Review of an antibody Fv designed against an HTH cro/C1-type domain-containing protein from Bacillaceae

The target is an HTH cro/C1-type domain-containing protein from Bacillaceae, which may be one domain of a longer chain: MTVLREIRESKGYTINEVSKGSQIPSSTLYDVESGRKGLITSRAKSIANFLGVPIENLFFATYYRAKLE
The starting design is an antibody Fv with a heavy chain (HC) and a light chain (LC), each numbered sequentially from its first residue: VH: QVQLQQSGAELVKPGASVKISCKASGYSSTSFVINWVKQRPGKGLEWIGQIYPKLGITNYNGKFKGKATLTADKSSSTAYMQFSSLTSEDSAVYFCARTSRDQKGAFAYWGQGTTLTVSS VL: DIQMTQTTSSLSASLGDRVSISCRASQDVSELVNWYQQKPDGTVKLLIHYGDKLASGVPSRFSGSGFGTDYSLTITNLEQEDIATYFCQQHYNGSITFGAGTKLEIK
Every structure and outcome below was computed by a structure prediction model, and none has been tested in the laboratory.

Step 1 made two edits to the starting design, HC S100G and LC L32G. HC Ser100 came only marginally close to target Lys11 and Gly12, while LC Leu32 packed against target Phe50. Predicted binding was essentially unchanged, and the starting design stayed the current lead. HC Gly100 kept the same marginal approach, and LC Gly32 had no lasting contact with the target. The Leu32 contact probably contributed little in this pose, although the two edits were not separated.

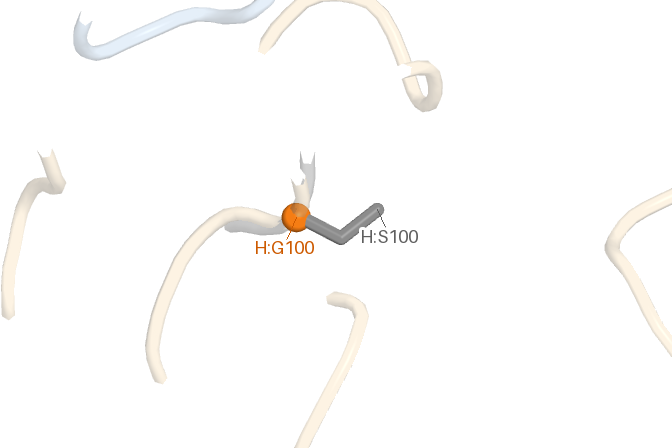
HC S100G, with the old side chain in gray and the new one in orange; no target residue, which would be blue, is close enough to be drawn. Here and below, any dashes link polar atoms that lie close in one sampled model; a bond that most other predictions lack is treated as absent in the text.

Step 2 tried HC N59R. In the current lead, HC Asn59 packed against target Pro54 and hydrogen-bonded to target Asn57. The edit was expected to give a weaker binder, so it was not kept. The variant's pose was too uncertain for its contacts to be read. One likely reason is size: arginine is much longer than asparagine and may not fit where the smaller polar side chain did.

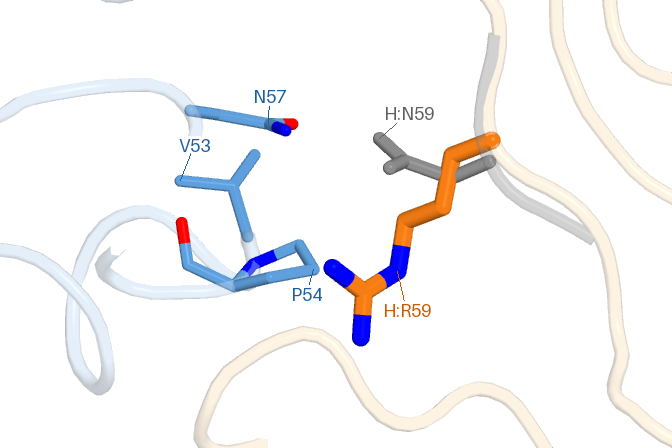
HC N59R laid onto the earlier design's pose, near target Val53, Pro54 and Asn57.

Step 3 returned to the same position with HC N59Y, this time alongside HC S100R. Asn59 still had its contacts with target Pro54 and Asn57, and Ser100 still sat at the edge of target Lys11 and Gly12. Predicted binding was reduced, and the current lead stood. Neither new side chain could be placed with confidence. Tyrosine is also bulkier than asparagine, which fits the size argument, but Arg100 brought positive charge near target Lys11 and may share the blame.

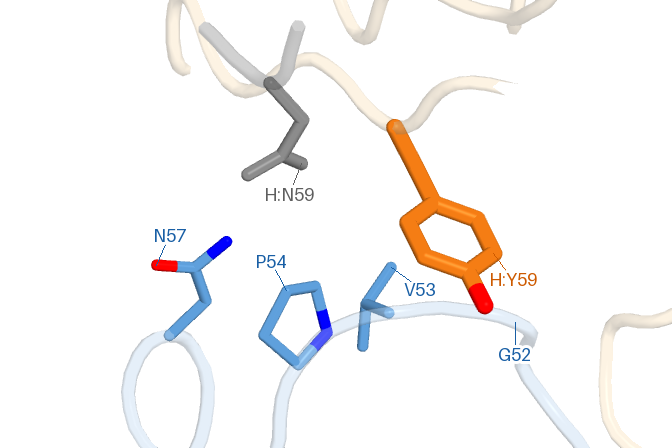
HC N59Y, near target Gly52, Val53, Pro54 and Asn57.

Step 4 moved to the light chain with LC Y50L. LC Tyr50 packed against target Phe50. The model saw no real difference, and the edit was not carried forward. LC Leu50 left Phe50 and came only loosely near target Tyr13. In this pose, the aromatic contact seems to have been worth little.

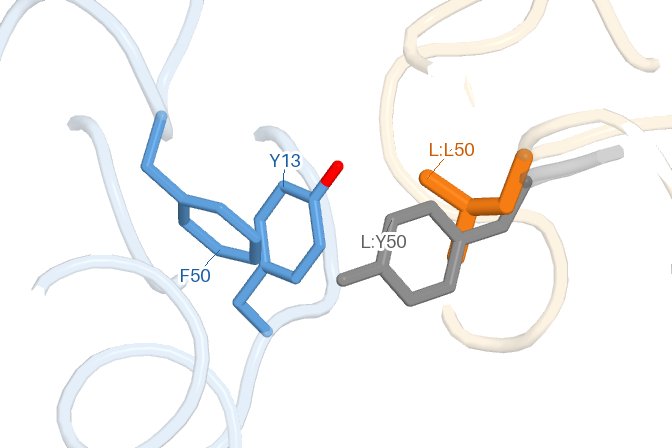
LC Y50L, near target Tyr13 and Phe50.

Step 5 was HC Y52Q. HC Tyr52 lay against target Ile7 and Ser10. The variant was predicted to be a weaker binder, and the current lead was retained. No reliable contacts could be assigned to HC Gln52. Glutamine has no aromatic ring to cover a greasy residue such as Ile7, which probably explains the loss.

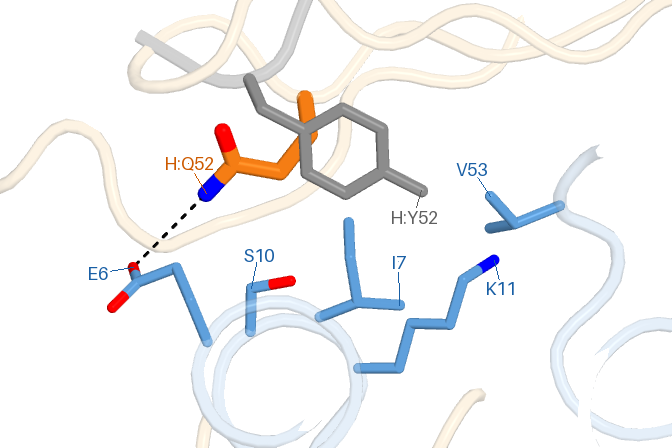
HC Y52Q, near target Glu6, Ile7, Ser10, Lys11 and Val53.

Step 6 replaced two lysines at once, HC K54L and HC K104L. Lys54 packed against target Glu6 and formed a salt bridge with it. Lys104 did several jobs: its side chain hydrogen-bonded to the backbone of target Gly12 and made a salt bridge with target Glu17, it packed on Tyr13 and Glu17, and its own backbone hydrogen-bonded to Tyr13. Predicted binding fell, and neither edit was kept. The variant's contacts could not be read with confidence. Leucine carries no charge, so both acidic target residues probably lost their partners, but this step cannot divide the loss between the two positions.

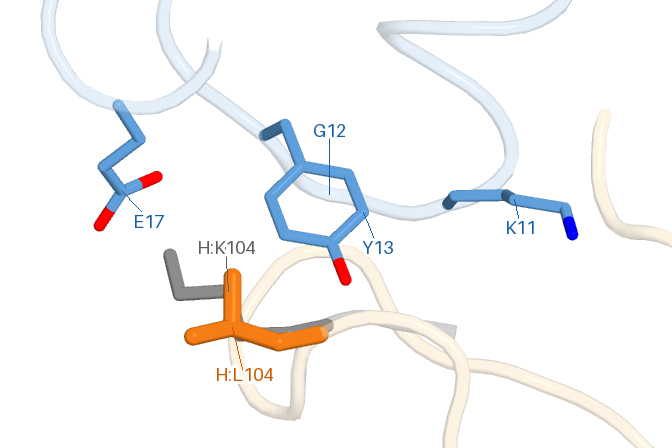
HC K104L laid onto the earlier design's pose, near target Lys11, Gly12, Tyr13 and Glu17.

Step 7 tested HC K104L alone, with Lys104 making the same contacts to target Gly12, Tyr13 and Glu17. This single edit was also expected to weaken binding, and the current lead did not change. The position of Leu104 was again uncertain. Losing the positive charge opposite Glu17 is the likeliest cause, and the result shows that K104L is enough by itself to do harm in the model.

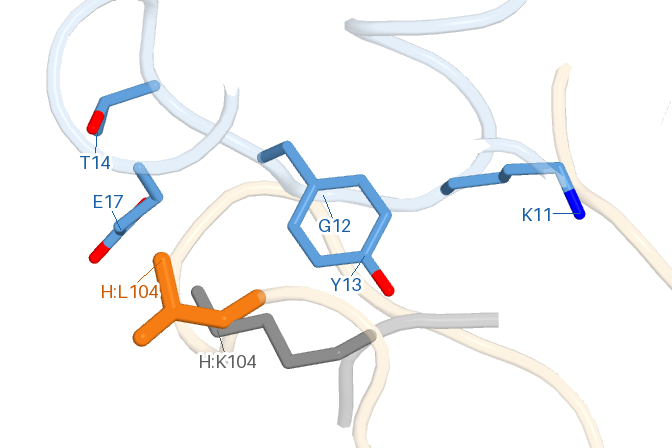
HC K104L as a single edit, near target Lys11, Gly12, Tyr13, Thr14 and Glu17.

Step 8 was HC T99R. The side chain of HC Thr99 hydrogen-bonded to the backbone of target Ser10. The change was predicted to cost binding, and it was dropped. Arg99 had no dependable placement. Arginine is far larger than threonine and brings positive charge close to target Lys11, and either could be the problem.

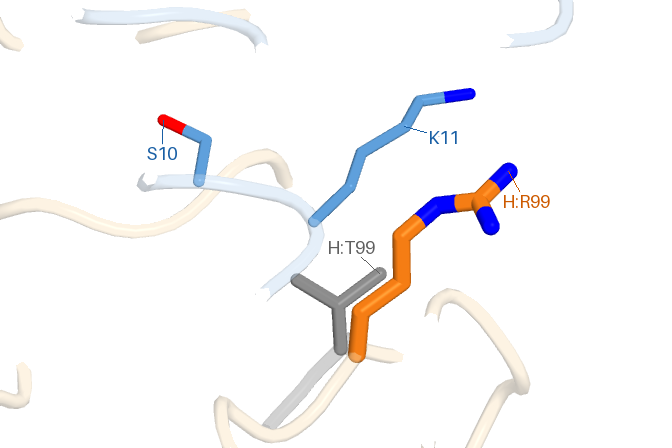
HC T99R laid onto the earlier design's pose, near target Ser10 and Lys11.

Step 9 paired HC L55Y with LC L32Y. HC Leu55 packed against target Val3, Glu6 and Ile7, and LC Leu32 against target Phe50. Together they were expected to make a weaker binder, so the current lead remained. Neither tyrosine could be placed with confidence, and the contacts do not show which one was at fault.

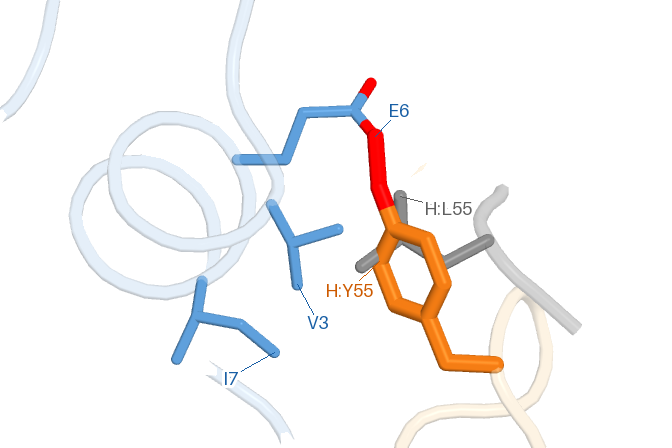
HC L55Y, near target Val3, Glu6 and Ile7.

Step 10 combined HC S29A with HC K104L. Ser29 had no steady contact with the target, and Lys104 still held its contacts with Gly12, Tyr13 and Glu17. Predicted binding was reduced once more, and nothing was carried forward. The pose was unclear at both positions. K104L had already been predicted to do harm alone, so its lost charge probably accounts for the result, and S29A remains unjudged.

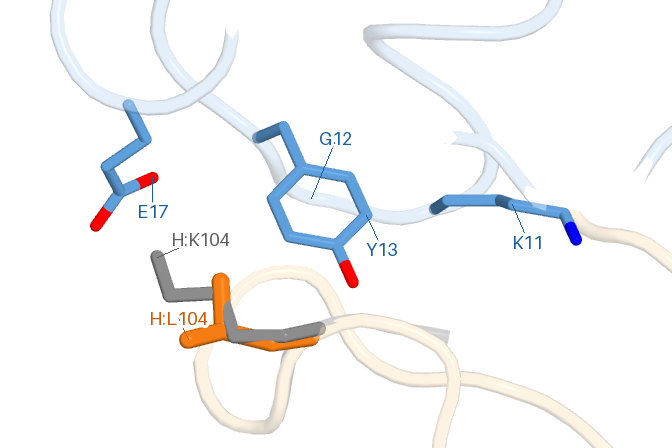
HC K104L, from the step that also held HC S29A, laid onto the earlier design's pose near target Lys11, Gly12, Tyr13 and Glu17.

Step 11 put arginine at the same place, HC K104R, together with HC T30P. Thr30 merely brushed target Glu6, and Lys104 was as before. Predicted binding came out level with the current lead, which was kept. Arg104 still packed on target Tyr13 and Glu17 and held the salt bridge with Glu17, though without the hydrogen bonds, while Pro30 made no steady contact. Keeping the positive charge is the probable reason that this pair was tolerated.

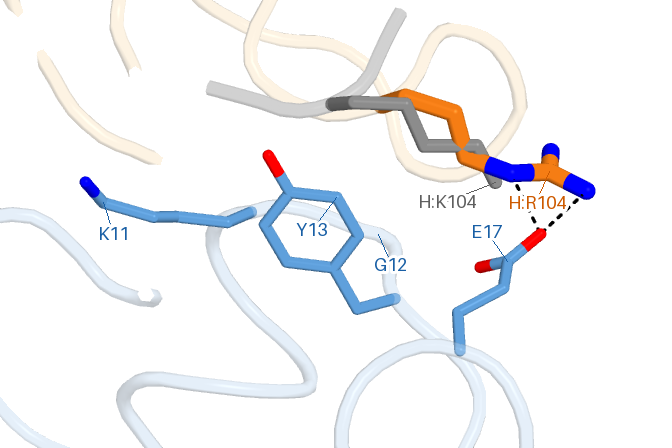
HC K104R, near target Lys11, Gly12, Tyr13 and Glu17.

Step 12 was HC V33F. HC Val33 packed only on target Ser10. Predicted binding improved by a large margin, and this design became the current lead. Phe33 packed on target Ile7, Ser10 and Lys11, and the whole pose shifted. HC Gln50 gained a hydrogen bond to Lys11, and HC Tyr52 now packed on and hydrogen-bonded to Glu6. In exchange, HC Ser31 lost its contacts with Glu6 and Glu9, and HC Leu55 lost its packing on Glu6. The larger aromatic side chain probably covers more of this helical surface than valine could.

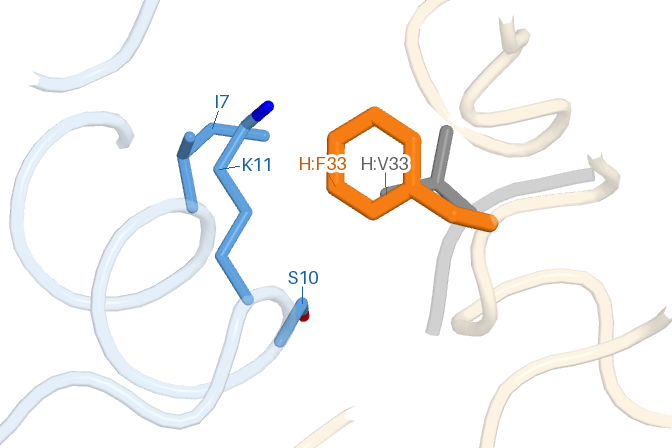
HC V33F, near target Ile7, Ser10 and Lys11.

Step 13 built on that design with HC K54V and LC L32Y. Lys54 packed on target Glu6 and formed a salt bridge with it, and in the shifted pose LC Leu32 packed on target Tyr13 and Glu17. Predicted binding was sharply reduced, and both edits were rejected. Val54 only grazed Glu6. LC Tyr32 kept its packing and gained hydrogen bonds to Glu17 and the backbone of Gly12, but elsewhere LC Asp28 lost its salt bridge with target Lys20 and LC Gly94 its backbone hydrogen bond to Tyr13. The lost charge opposite Glu6 is a plausible cause, though the pairing leaves this open.

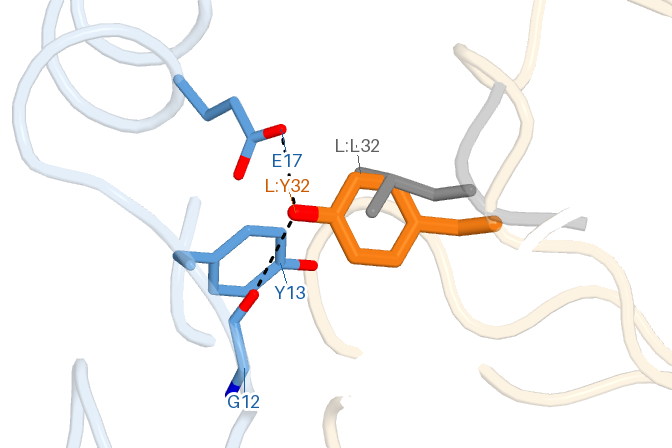
LC L32Y, near target Gly12, Tyr13 and Glu17.

Step 14 joined HC L55Y with HC R101N. HC Leu55 now packed on target Val3 alone, and HC Arg101 packed on and hydrogen-bonded to target Ser10. The pair was predicted to bind better, and it became the current lead. Tyr55 packed on Val3 and Glu6 and hydrogen-bonded to Glu6, while Asn101 made no steady contact. LC Tyr50 gained packing on Glu17, but HC Lys104 lost its contacts with Gly12 and its salt bridge with Glu17. Tyrosine offers both a ring and a polar group, which may suit a spot between Val3 and Glu6. The share due to R101N is unknown.

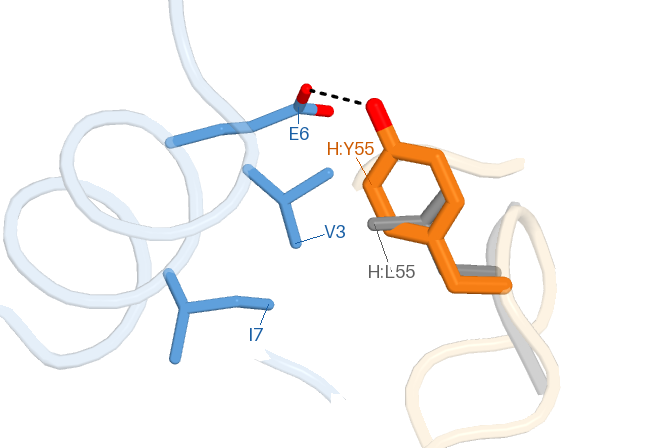
HC L55Y, near target Val3, Glu6 and Ile7.

Step 15 tried HC K104A with LC H91N. Lys104 now packed on target Ser10. The LC His91 side chain hydrogen-bonded to the backbone of target Lys11, and its backbone to Tyr13. The variant was expected to be a much weaker binder, so the current lead was unchanged. Ala104 made backbone hydrogen bonds to Gly12 and Glu17, and LC Asn91 hydrogen-bonded to Tyr13 through both backbone and side chain. Meanwhile, HC Tyr52 lost its hydrogen bond to Ser10, HC Tyr55 its packing on Val3, and HC Ile57 its packing on Ile7. The new contacts do not account for so large a drop, and the edits were not separated.

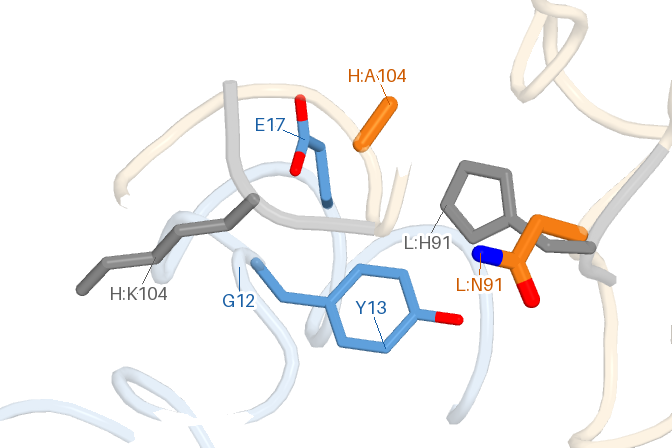
HC K104A and LC H91N, with the old binder laid onto the new pose, near target Gly12, Tyr13 and Glu17.

Step 16 paired HC K104P with LC S30E. Lys104 packed on target Ser10, and LC Ser30 hydrogen-bonded to target Lys20. Predicted binding again dropped heavily, and neither edit was adopted. The pose shifted: Pro104 packed on Gly12, Tyr13 and Glu17, while LC Glu30 made only weak contact with Lys20 and Gly21. HC Phe33 lost its packing on Ser10, and HC Ile57 its packing on Ile7. Proline is rigid and uncharged, which may have disturbed the loop, but Glu30 could also have contributed.

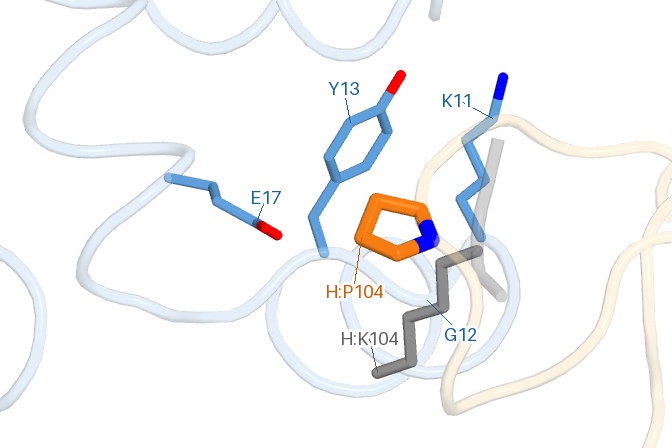
HC K104P, with the old binder laid onto the new pose, near target Lys11, Gly12, Tyr13 and Glu17.

Step 17 changed two neighbors, LC Y92F and LC N93G. Both old residues packed on target Phe50. Predicted binding improved, and the pair was carried forward as the current lead. LC Phe92 packed on Lys20, Gly21 and Phe50, and the backbone of LC Gly93 hydrogen-bonded to Tyr13. HC Asn59 lost a hydrogen bond to the backbone of Gly52, and LC Gly94 lost one to Tyr13. A purely nonpolar ring may suit Phe50 better, but the credit cannot be split between the two edits.

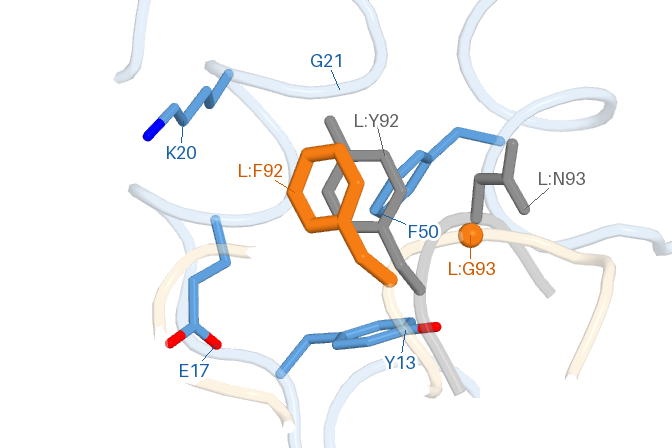
LC Y92F and LC N93G, near target Tyr13, Glu17, Lys20, Gly21 and Phe50.

Step 18 tested HC S28G with HC F33V. Ser28 had no steady contact, while Phe33 packed on target Ile7, Ser10 and Lys11. The design was predicted to be a far weaker binder, and the current lead stayed in place. Val33 barely reached Ser10, Gly28 still touched nothing steadily, HC Tyr52 lost its hydrogen bond to Ser10, and HC Ile57 its packing on Ile7. Loss of the large aromatic side chain is the likely reason, in keeping with the earlier single edit V33F.

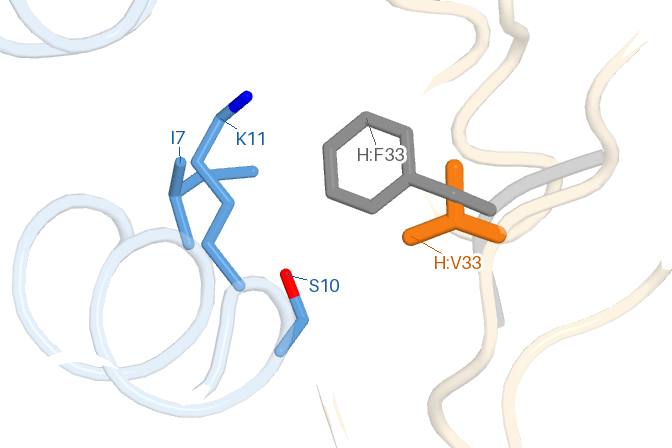
HC F33V, near target Ile7, Ser10 and Lys11.

The best design overall was the one from step 17, which carries HC V33F, L55Y and R101N and LC Y92F and N93G, and is predicted to bind far better than the starting design: VH: QVQLQQSGAELVKPGASVKISCKASGYSSTSFFINWVKQRPGKGLEWIGQIYPKYGITNYNGKFKGKATLTADKSSSTAYMQFSSLTSEDSAVYFCARTSNDQKGAFAYWGQGTTLTVSS VL: DIQMTQTTSSLSASLGDRVSISCRASQDVSELVNWYQQKPDGTVKLLIHYGDKLASGVPSRFSGSGFGTDYSLTITNLEQEDIATYFCQQHFGGSITFGAGTKLEIK

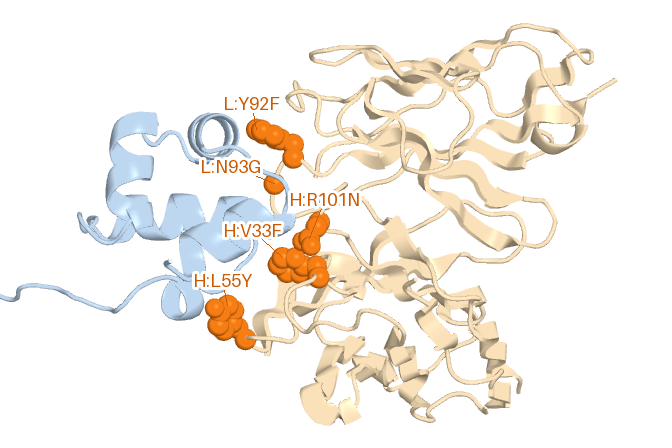
The whole final complex, with the target in pale blue, the binder in pale orange, and the side chains that differ from the start as orange spheres.

For this target, the predictions favor a heavy chain that covers the helical surface around Val3, Glu6, Ile7 and Ser10. The clearest lesson is at HC 33, where a large aromatic residue was strongly preferred to valine. HC 52 also favors tyrosine over glutamine, and in the final model Tyr52 touches Glu6, Ile7 and Ser10. Tyrosine at HC 55 looks useful beside Val3 and Glu6, but it was part of one pair that helped and one that did not, so its value may depend on the pose and on its companions.

The acidic residues Glu6 and Glu17 call for positive charge or hydrogen-bonding groups. Lysine at HC 54 pairs with Glu6, and both steps that removed it were predicted to do worse, though always alongside another edit. At HC 104, the predictions favor lysine, with arginine tolerated in the original pose. Leucine was harmful there even alone, while alanine and proline appeared only in pairs that did much worse. In the final model, Glu17 is instead met by LC Tyr50. That position tolerated leucine in the original pose, but has not been retested in the new one.

On the light chain, a nonpolar aromatic residue at 92 with glycine at 93 is favored as a pair near Phe50, Lys20 and Gly21. LC Asp28 and Ser30 both reach Lys20 and are reasonable to keep. The predictions advise against arginine at HC 59 or 99, and give no support to tyrosine at HC 59, where asparagine remains the safer choice. Paired edits leave several of these preferences open, so single changes at HC 54, 55 and 101 and LC 32, 92 and 93 would teach the most next.